The target was a Fic family protein from Bacteroidales, and the stretch modelled here may be only one domain of it. The binder was a nanobody of 125 residues. Every structure and every binding outcome below was computed; none was measured in a laboratory.

Target sequence: MLIQKMEDSYMTMRDMADVCDIKDLKYFRESYIIPPLEDELIERLYSNQPKHPKQKYRLTEAAKEWLTGKN
Starting binder sequence: QVQLVESGGGSVQAGGSLRLSCAASGQTSRIIAMGWFRQAPGKEREGVAALFSGGPLIYYADSVKGRFTVSLDNAKNTVYLQMNSLKPEDTALYYCAAGVKERDSRSRPIPILYWGQGTQVTVSA

The two are predicted to dock like this:
């Protein structure tokens, strides 16, 4: 599933959308990318270039810690 | 402060279904994740299912995939866990948890978990 793949690997938005079987990339960005970026649950590979053509995303350390339930 | 009230636990035969509910109150606007953990006797607490950032980014433990469904009613700040095809191995105390983003004195993000009291789920063979 998507979250498990993002724990140790950066993924492009297209790869993430494919895992979720979502073809509408605008909807995917607005629903799956922007909110968790704002919540700091995922992070960009190229943090200084938000629109980088090879941009990728992964879970933050905070999100991974939350999943352990040991906080 | 966030308060969580769980309901829906109980006893069921293997193959049965239960639906857990968890209503959040208090400073709910700061919640960025909601989900379920469980602890069986003699084991550590483990994550079961969670929703991040209000909905579509969802986690499931491998042991429950295809059988459990987590969902959120944003208007009620209530997270649900629909548990189908229950197995004796699912027997545990189930805890609702809410993740709140706080920052320490140096503005670094600190993921804080608020916990419910737990609701018992017992699945008999």

Residues were numbered sequentially along each chain, not by an antibody scheme.

In the starting pose, the nanobody lay across a largely greasy face of the target, edged with charge. From CDR1, I32 rested against target D39 and L41, and A33 against target W66. CDR2 supplied much of the contact: A50 met W66, F52 sat among I3, L41 and L67, S53 touched P35 and P36 and hydrogen-bonded to D39, P56 met S31 and Y32, L57 met I3 and P36, and Y59 covered I3, Q4 and L67. In CDR3, K101 and R103 reached the acidic residues E38 and E40, while P109, P111 and L113 ran from E40 past A62 to W66 and N71. Framework residues helped too, with F37 against W66 and E44 in a salt bridge with target K70. This design was the first baseline.

## Trial 1: S53T

Assessed with S53T, the binder was predicted to underperform the baseline, which stayed in place. S53, in CDR2, had nestled against target P35 and P36 and hydrogen-bonded to D39. The model could not place T53 reliably, so its contacts could not be read. Threonine keeps the hydroxyl, so the extra methyl group may have been too much bulk for this spot.

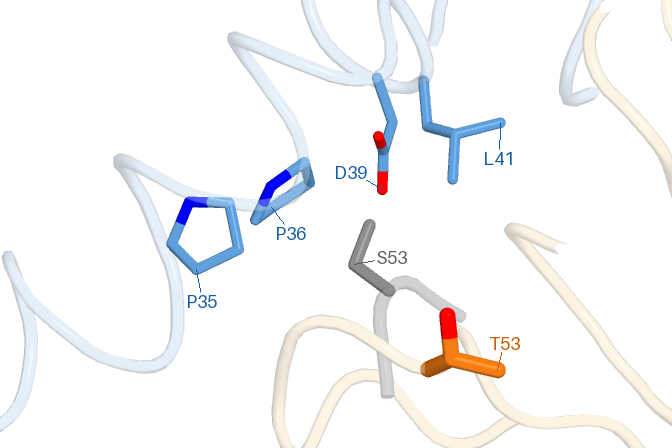
Close-up of S53T with the variant laid onto the earlier pose, showing target P35, P36, D39 and L41; the old side chain is gray, the new one orange and the target's residues blue. Throughout, dashed lines are the polar contacts of just the one model drawn; the text follows the consensus of the predictions, so the two can differ.

## Trial 2: F52Y

Judged against the baseline, F52Y was predicted to confer diminished binding, and it was not carried forward. F52, in CDR2, had lain among target I3, L41 and L67, all hydrophobic. Y52 had no dependable position in the model. Tyrosine is phenylalanine plus a hydroxyl, and that polar group probably suited such greasy surroundings poorly.

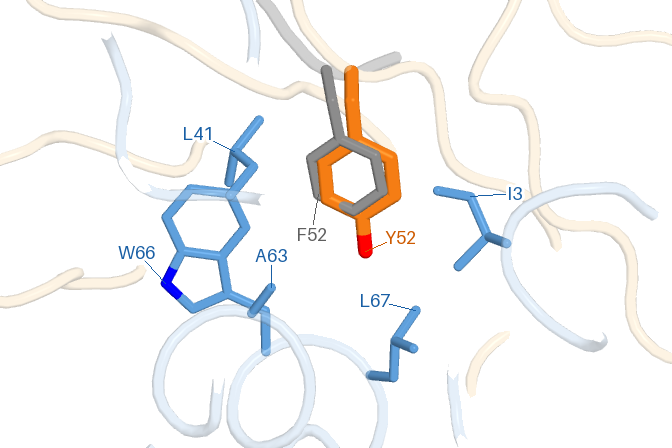
Close-up of F52Y, with target I3, L41, A63, W66 and L67.

## Trial 3: P56S

Basically, P56S was predicted to push binding nowhere, and the baseline was kept. P56, in CDR2, had rested on target S31 and Y32. The S56 side chain instead hydrogen-bonded to the backbone of S31 and touched P36. The new polar contact may simply have offset the lost proline surface.

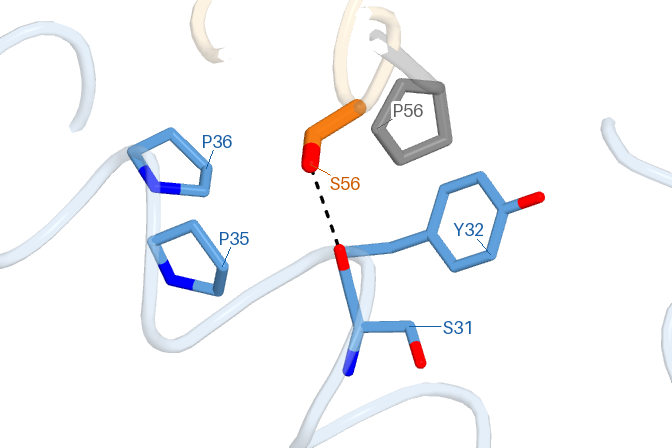
Close-up of P56S, with target S31, Y32, P35 and P36.

## Trial 4: A33G/S53G

Provided A33G/S53G was present, the binder's hold on the target was predicted to loosen, so the baseline was unchanged. A33, in CDR1, had touched target W66; S53, in CDR2, had met P35 and P36 and hydrogen-bonded to D39. Neither glycine was placed with confidence. Glycine has no side chain to make such contacts, which may explain the loss, but the pair does not show which mutation mattered more.

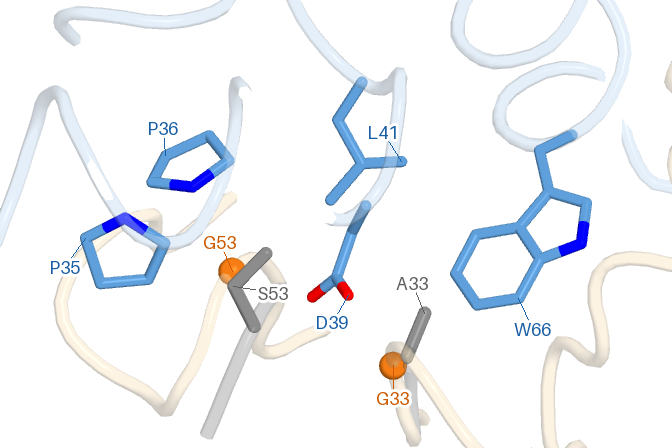
Close-up of S53G and A33G, with target P35, P36, D39, L41 and W66.

## Trial 5: Y59W

Assessed with Y59W, the binder was predicted to perform like the baseline, which was retained. Y59, in CDR2, had covered target I3, Q4 and L67. W59 kept all three contacts and added a hydrogen bond to target E7. Another large aromatic ring evidently could fill the same role in the model, though the extra bond brought no visible gain.

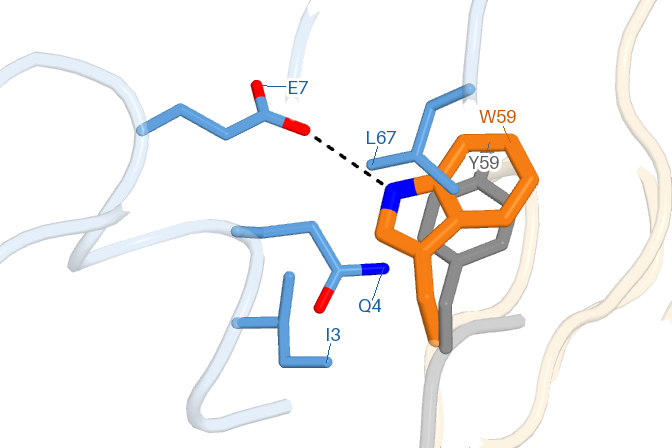
Close-up of Y59W, with target I3, Q4, E7 and L67.

## Trial 6: A33W/Y59F

Judged against the baseline, A33W/Y59F was predicted to confer greatly diminished binding, and it was dropped. A33 had made a small contact with target W66, and Y59 had covered I3, Q4 and L67. The model settled on no trustworthy position for either replacement. Tryptophan is far larger than alanine and may have crowded the CDR1 site, but the two mutations were never separated.

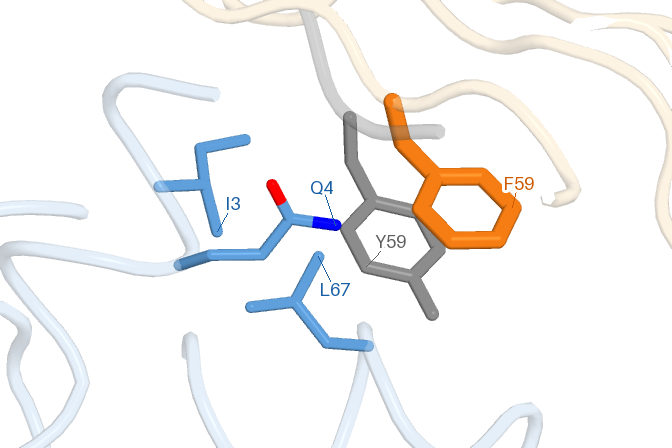
Close-up of Y59F, with target I3, Q4 and L67.

## Trial 7: P56L/L57I

Basically, P56L/L57I was predicted to push binding downward, and the baseline stood. In CDR2, L56 kept the contacts with target S31 and Y32 and added P35. I57 kept P36 but lost I3. Nearby, F52 and Y59 also lost their contacts with I3, and S53 lost P35. The pair may have shifted the loop away from I3; which mutation was responsible could not be told from this trial.

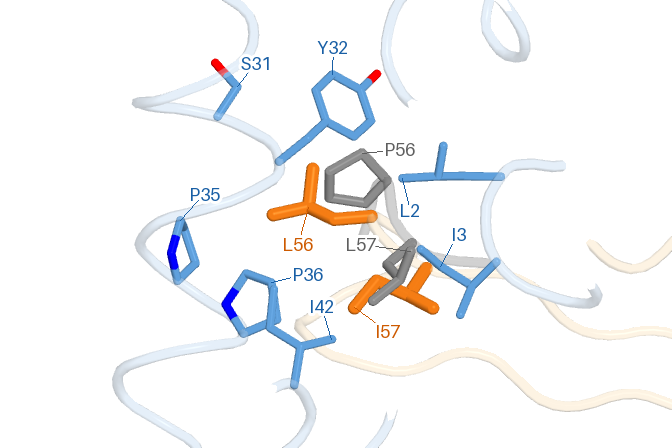
Close-up of P56L and L57I, with target L2, I3, S31, Y32, P35, P36 and I42.

## Trial 8: I32Y

Provided I32Y was present, the binder's hold was predicted to loosen, and the mutation was not adopted. I32, in CDR1, had rested against target D39 and L41. Y32 on the binder could not be positioned with any certainty. A larger, more polar side chain may have fitted less well than the compact isoleucine.

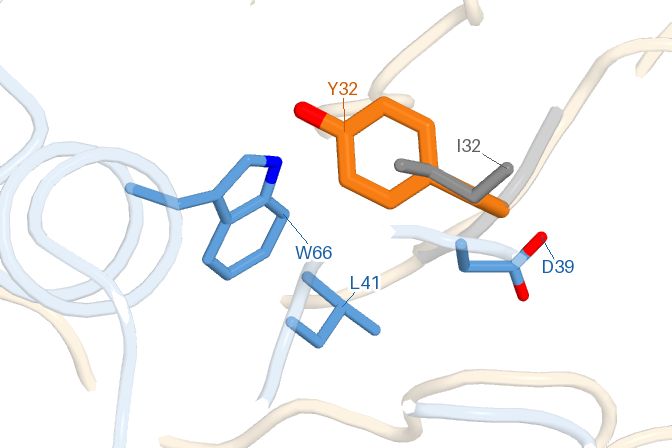
Close-up of I32Y, with target D39, L41 and W66.

## Trial 9: S53I/R103N

Assessed with S53I/R103N, the binder was predicted to underperform the baseline, which remained. S53 had hydrogen-bonded to target D39 beside P35 and P36; R103, in CDR3, had formed a salt bridge with E40. Both new side chains were left in uncertain positions. Isoleucine cannot make a side-chain hydrogen bond and asparagine carries no charge, so either polar link may have been the costly loss.

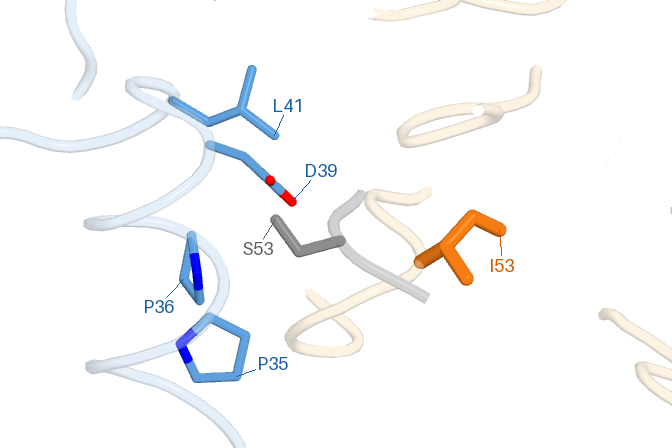
Close-up of S53I, with target P35, P36, D39 and L41.

## Trial 10: L57I

Judged against the baseline, L57I alone was predicted to confer diminished binding, and it was set aside. I57 still touched target I3 and P36, just as L57 had. The listed contacts therefore do not explain the drop. The two side chains are equally greasy but differently branched, so shape may have mattered.

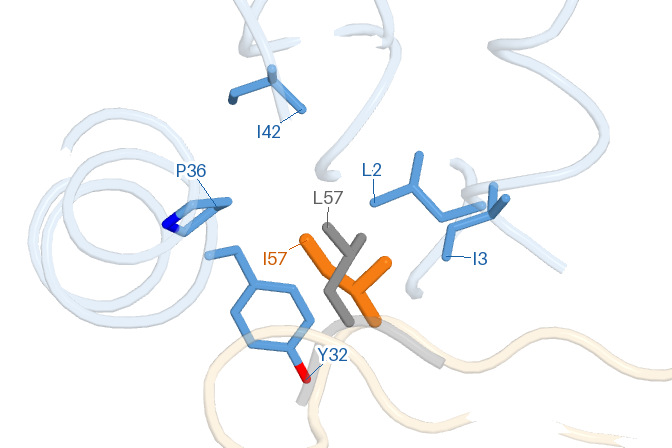
Close-up of L57I, with target L2, I3, Y32, P36 and I42.

## Trial 11: I110L

Basically, I110L was predicted to push binding upward, and it became the new baseline. I110, in CDR3, had made no steady contact with the target; L110 lay against target A62, and F52 gained A63. Against that, R103 lost its salt bridge with E40, and P111 lost its backbone hydrogen bond to N71. The added hydrophobic contact may have outweighed those losses.

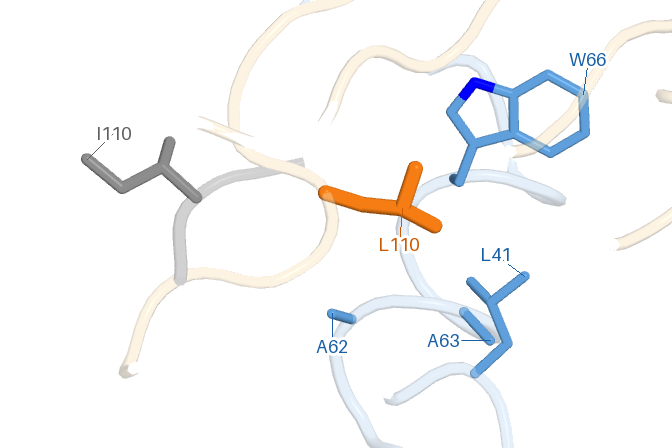
Close-up of I110L, the old binder laid onto the new pose, with target L41, A62, A63 and W66.

## Trial 12: I58T/L113G

Provided I58T/L113G was present, the binder's hold was predicted to tighten, and both mutations were carried forward. Position 58, in CDR2, only grazed target I3 before and after. In CDR3, L113 had lain against W66, while G113 merely brushed N71. F52 gained a contact with L59. A smaller residue at 113 may have let the interface settle, but the contacts do not settle the matter, and neither mutation can be credited alone.

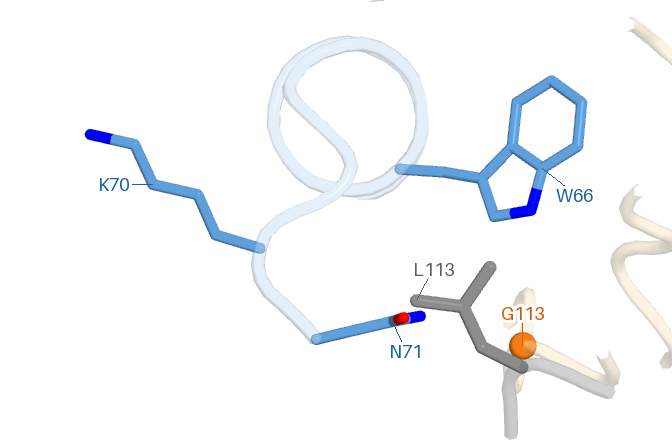
Close-up of L113G, with target W66, K70 and N71.

## Trial 13: P111V

Assessed with P111V, the binder was predicted to outperform the baseline and replaced it. P111, in CDR3, had touched target A62 and W66. V111 kept both and added a backbone hydrogen bond to N71. The salt bridge between R103 and E40 returned, while F52 lost A63. Valine kept a greasy surface where one was needed, and the recovered polar links may account for the gain.

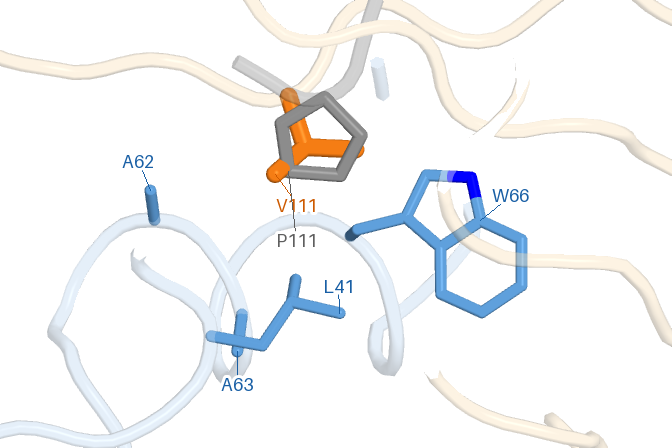
Close-up of P111V, with target L41, A62, A63 and W66.

## Trial 14: P56A/R106K

Judged against the new baseline, P56A/R106K was predicted to confer diminished binding, and it was rejected. A56 kept target Y32 and gained P36 but lost S31. Position 106, in CDR3, had no steady target contact with either residue. F52 regained A63, while L57 lost Y32. Alanine's smaller surface may have weakened this edge of CDR2, though R106K cannot be excluded as the cause.

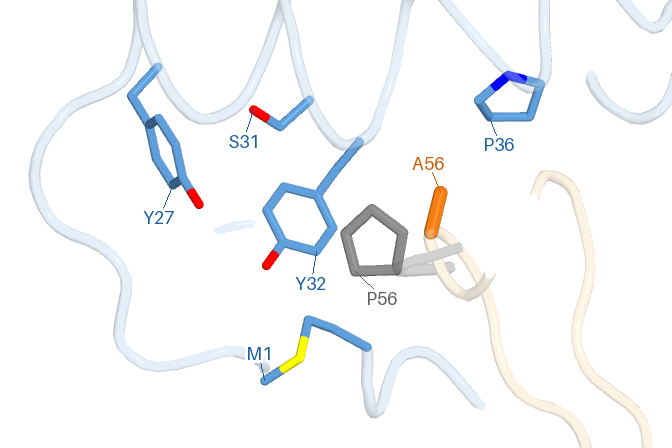
Close-up of P56A, with target M1, Y27, S31, Y32 and P36.

## Trial 15: D104G

Basically, D104G was predicted to push binding sharply downward, and the baseline was left alone. D104, in CDR3, had no steady contact with the target, and neither did G104. Around it, P109 and L110 gained contacts with A62, and L110 also met W66; but R103 lost its salt bridge with E40, V111 lost A62 and L57 lost Y32. Glycine is unusually flexible, so the loop may have held its shape less well.

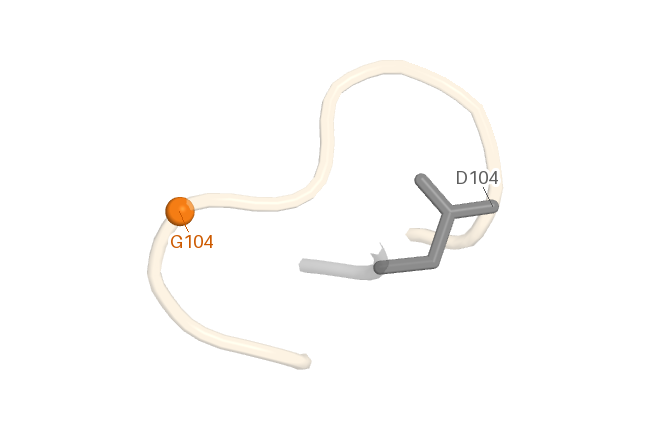
Close-up of D104G, the old binder laid onto the new pose, with no target residue close enough to be drawn.

## Trial 16: F52L

Provided F52L was present, the binder's hold on the target was predicted to stay about the same, so the baseline was not replaced. F52 had touched target I3, L41, L59 and L67; L52 kept only L41. K101 lost its hydrogen bond to the backbone of E38, while R45 gained one to the backbone of G69. Leucine is still hydrophobic, which may be why so many lost contacts cost so little in the prediction.

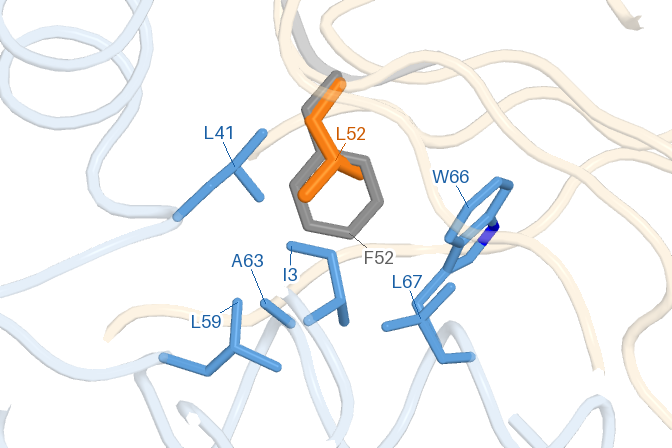
Close-up of F52L, with target I3, L41, L59, A63, W66 and L67.

## Trial 17: G35T/L57K

Assessed with G35T/L57K, the binder was predicted to underperform the baseline by a wide margin, and the pair was discarded. T35, in CDR1, gained a hydrogen bond and closer contact with target W66, but A50 lost its contact there. K57 kept Y32 and lost I3 and P36. Y60 also lost its backbone hydrogen bond to Q4. A charged lysine probably suited that greasy patch badly, though G35T may share the blame.

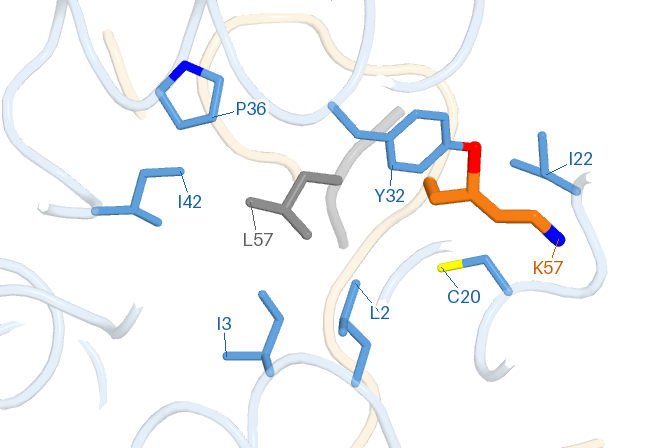
Close-up of L57K, with target L2, I3, C20, I22, Y32, P36 and I42.

## Trial 18: V111Q

Judged against the baseline, V111Q was predicted to confer far weaker binding, and V111 was kept. V111 had met target A62 and W66 and made a backbone hydrogen bond to N71. Q111 only skimmed W66 and N71. The R103 salt bridge with E40 and the W115 hydrogen bond to the backbone of N71 also vanished, despite new contacts from L110 and I112. A polar side chain was probably a poor match for A62 and W66.

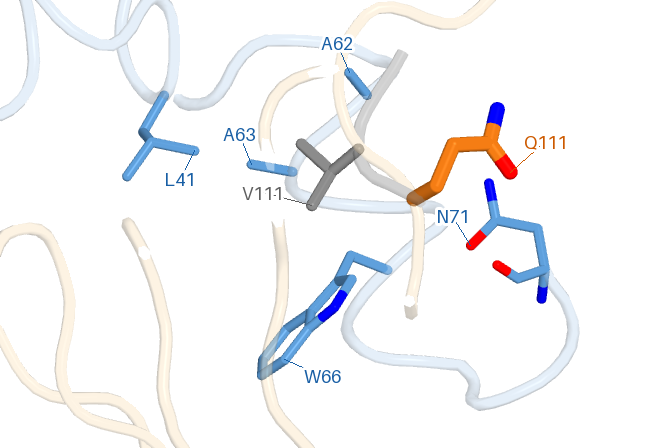
Close-up of V111Q, with target L41, A62, A63, W66 and N71.

## Trial 19: P109R

Basically, P109R was predicted to push binding strongly downward, and the baseline held. Position 109, in CDR3, made only marginal contact with target E40 and A62 before and after. R109 formed no salt bridge with E40 despite the opposite charges. L57 lost Y32 and Y59 lost Q4, but these small changes do not fully explain so large a drop.

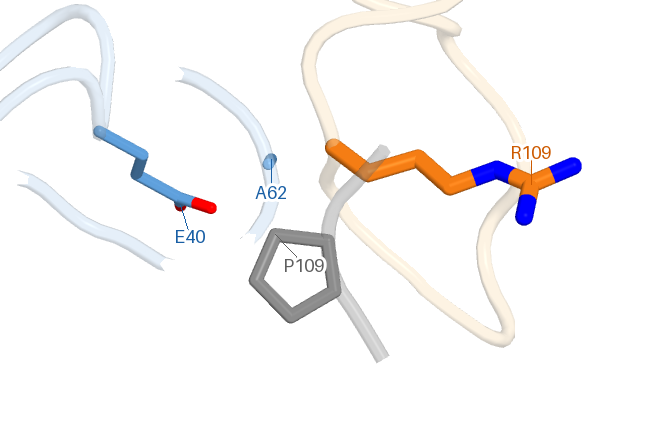
Close-up of P109R, with target E40 and A62.

## The final design

The best design overall was the baseline set in trial 13, carrying I58T, I110L, P111V and L113G. It was predicted to bind far better than the starting design, and its interface was modelled with confidence.

Final binder sequence: QVQLVESGGGSVQAGGSLRLSCAASGQTSRIIAMGWFRQAPGKEREGVAALFSGGPLTYYADSVKGRFTVSLDNAKNTVYLQMNSLKPEDTALYYCAAGVKERDSRSRPLVIGYWGQGTQVTVSA

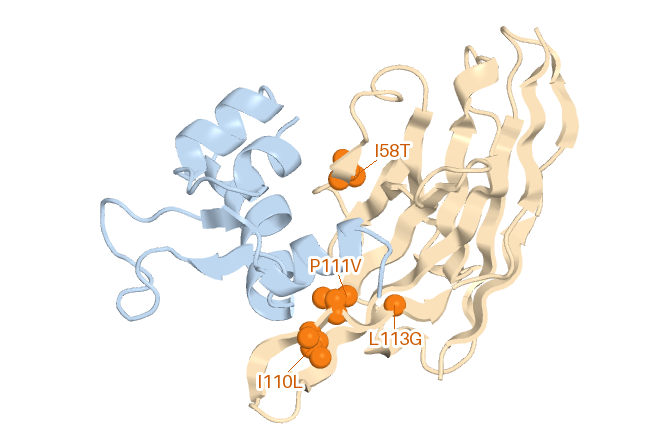
The whole final complex, with the target in pale blue, the binder in pale orange and the side chains that differ from the start as orange spheres.

## What this target wants from a binder

The predictions favor a greasy CDR2 centre framed by a few polar links. Position 52 wants a hydrophobic side chain: phenylalanine and leucine scored alike, while tyrosine lost ground. Position 57 favors leucine; isoleucine alone was worse, and lysine did badly in a pair. Position 59 accepts tyrosine or tryptophan, with phenylalanine tested only beside A33W. Position 53 favors a small serine near target P35, P36 and D39. Position 56 tolerates proline or serine; leucine and alanine fell short only in pairs.

In CDR1, I32 is best left alone, and A33 probably is too, although its changes always came with others. In CDR3, position 111 wants a compact hydrophobic residue against target A62 and W66, with valine ahead of proline and glutamine to be avoided. Leucine is favored at 110, while D104 and P109 are best kept even though they touch the target little. K101 and R103 suit the acidic E38 and E40 region, but R103 was changed only alongside S53. The gain from I58T/L113G belongs to the pair until each is tried alone.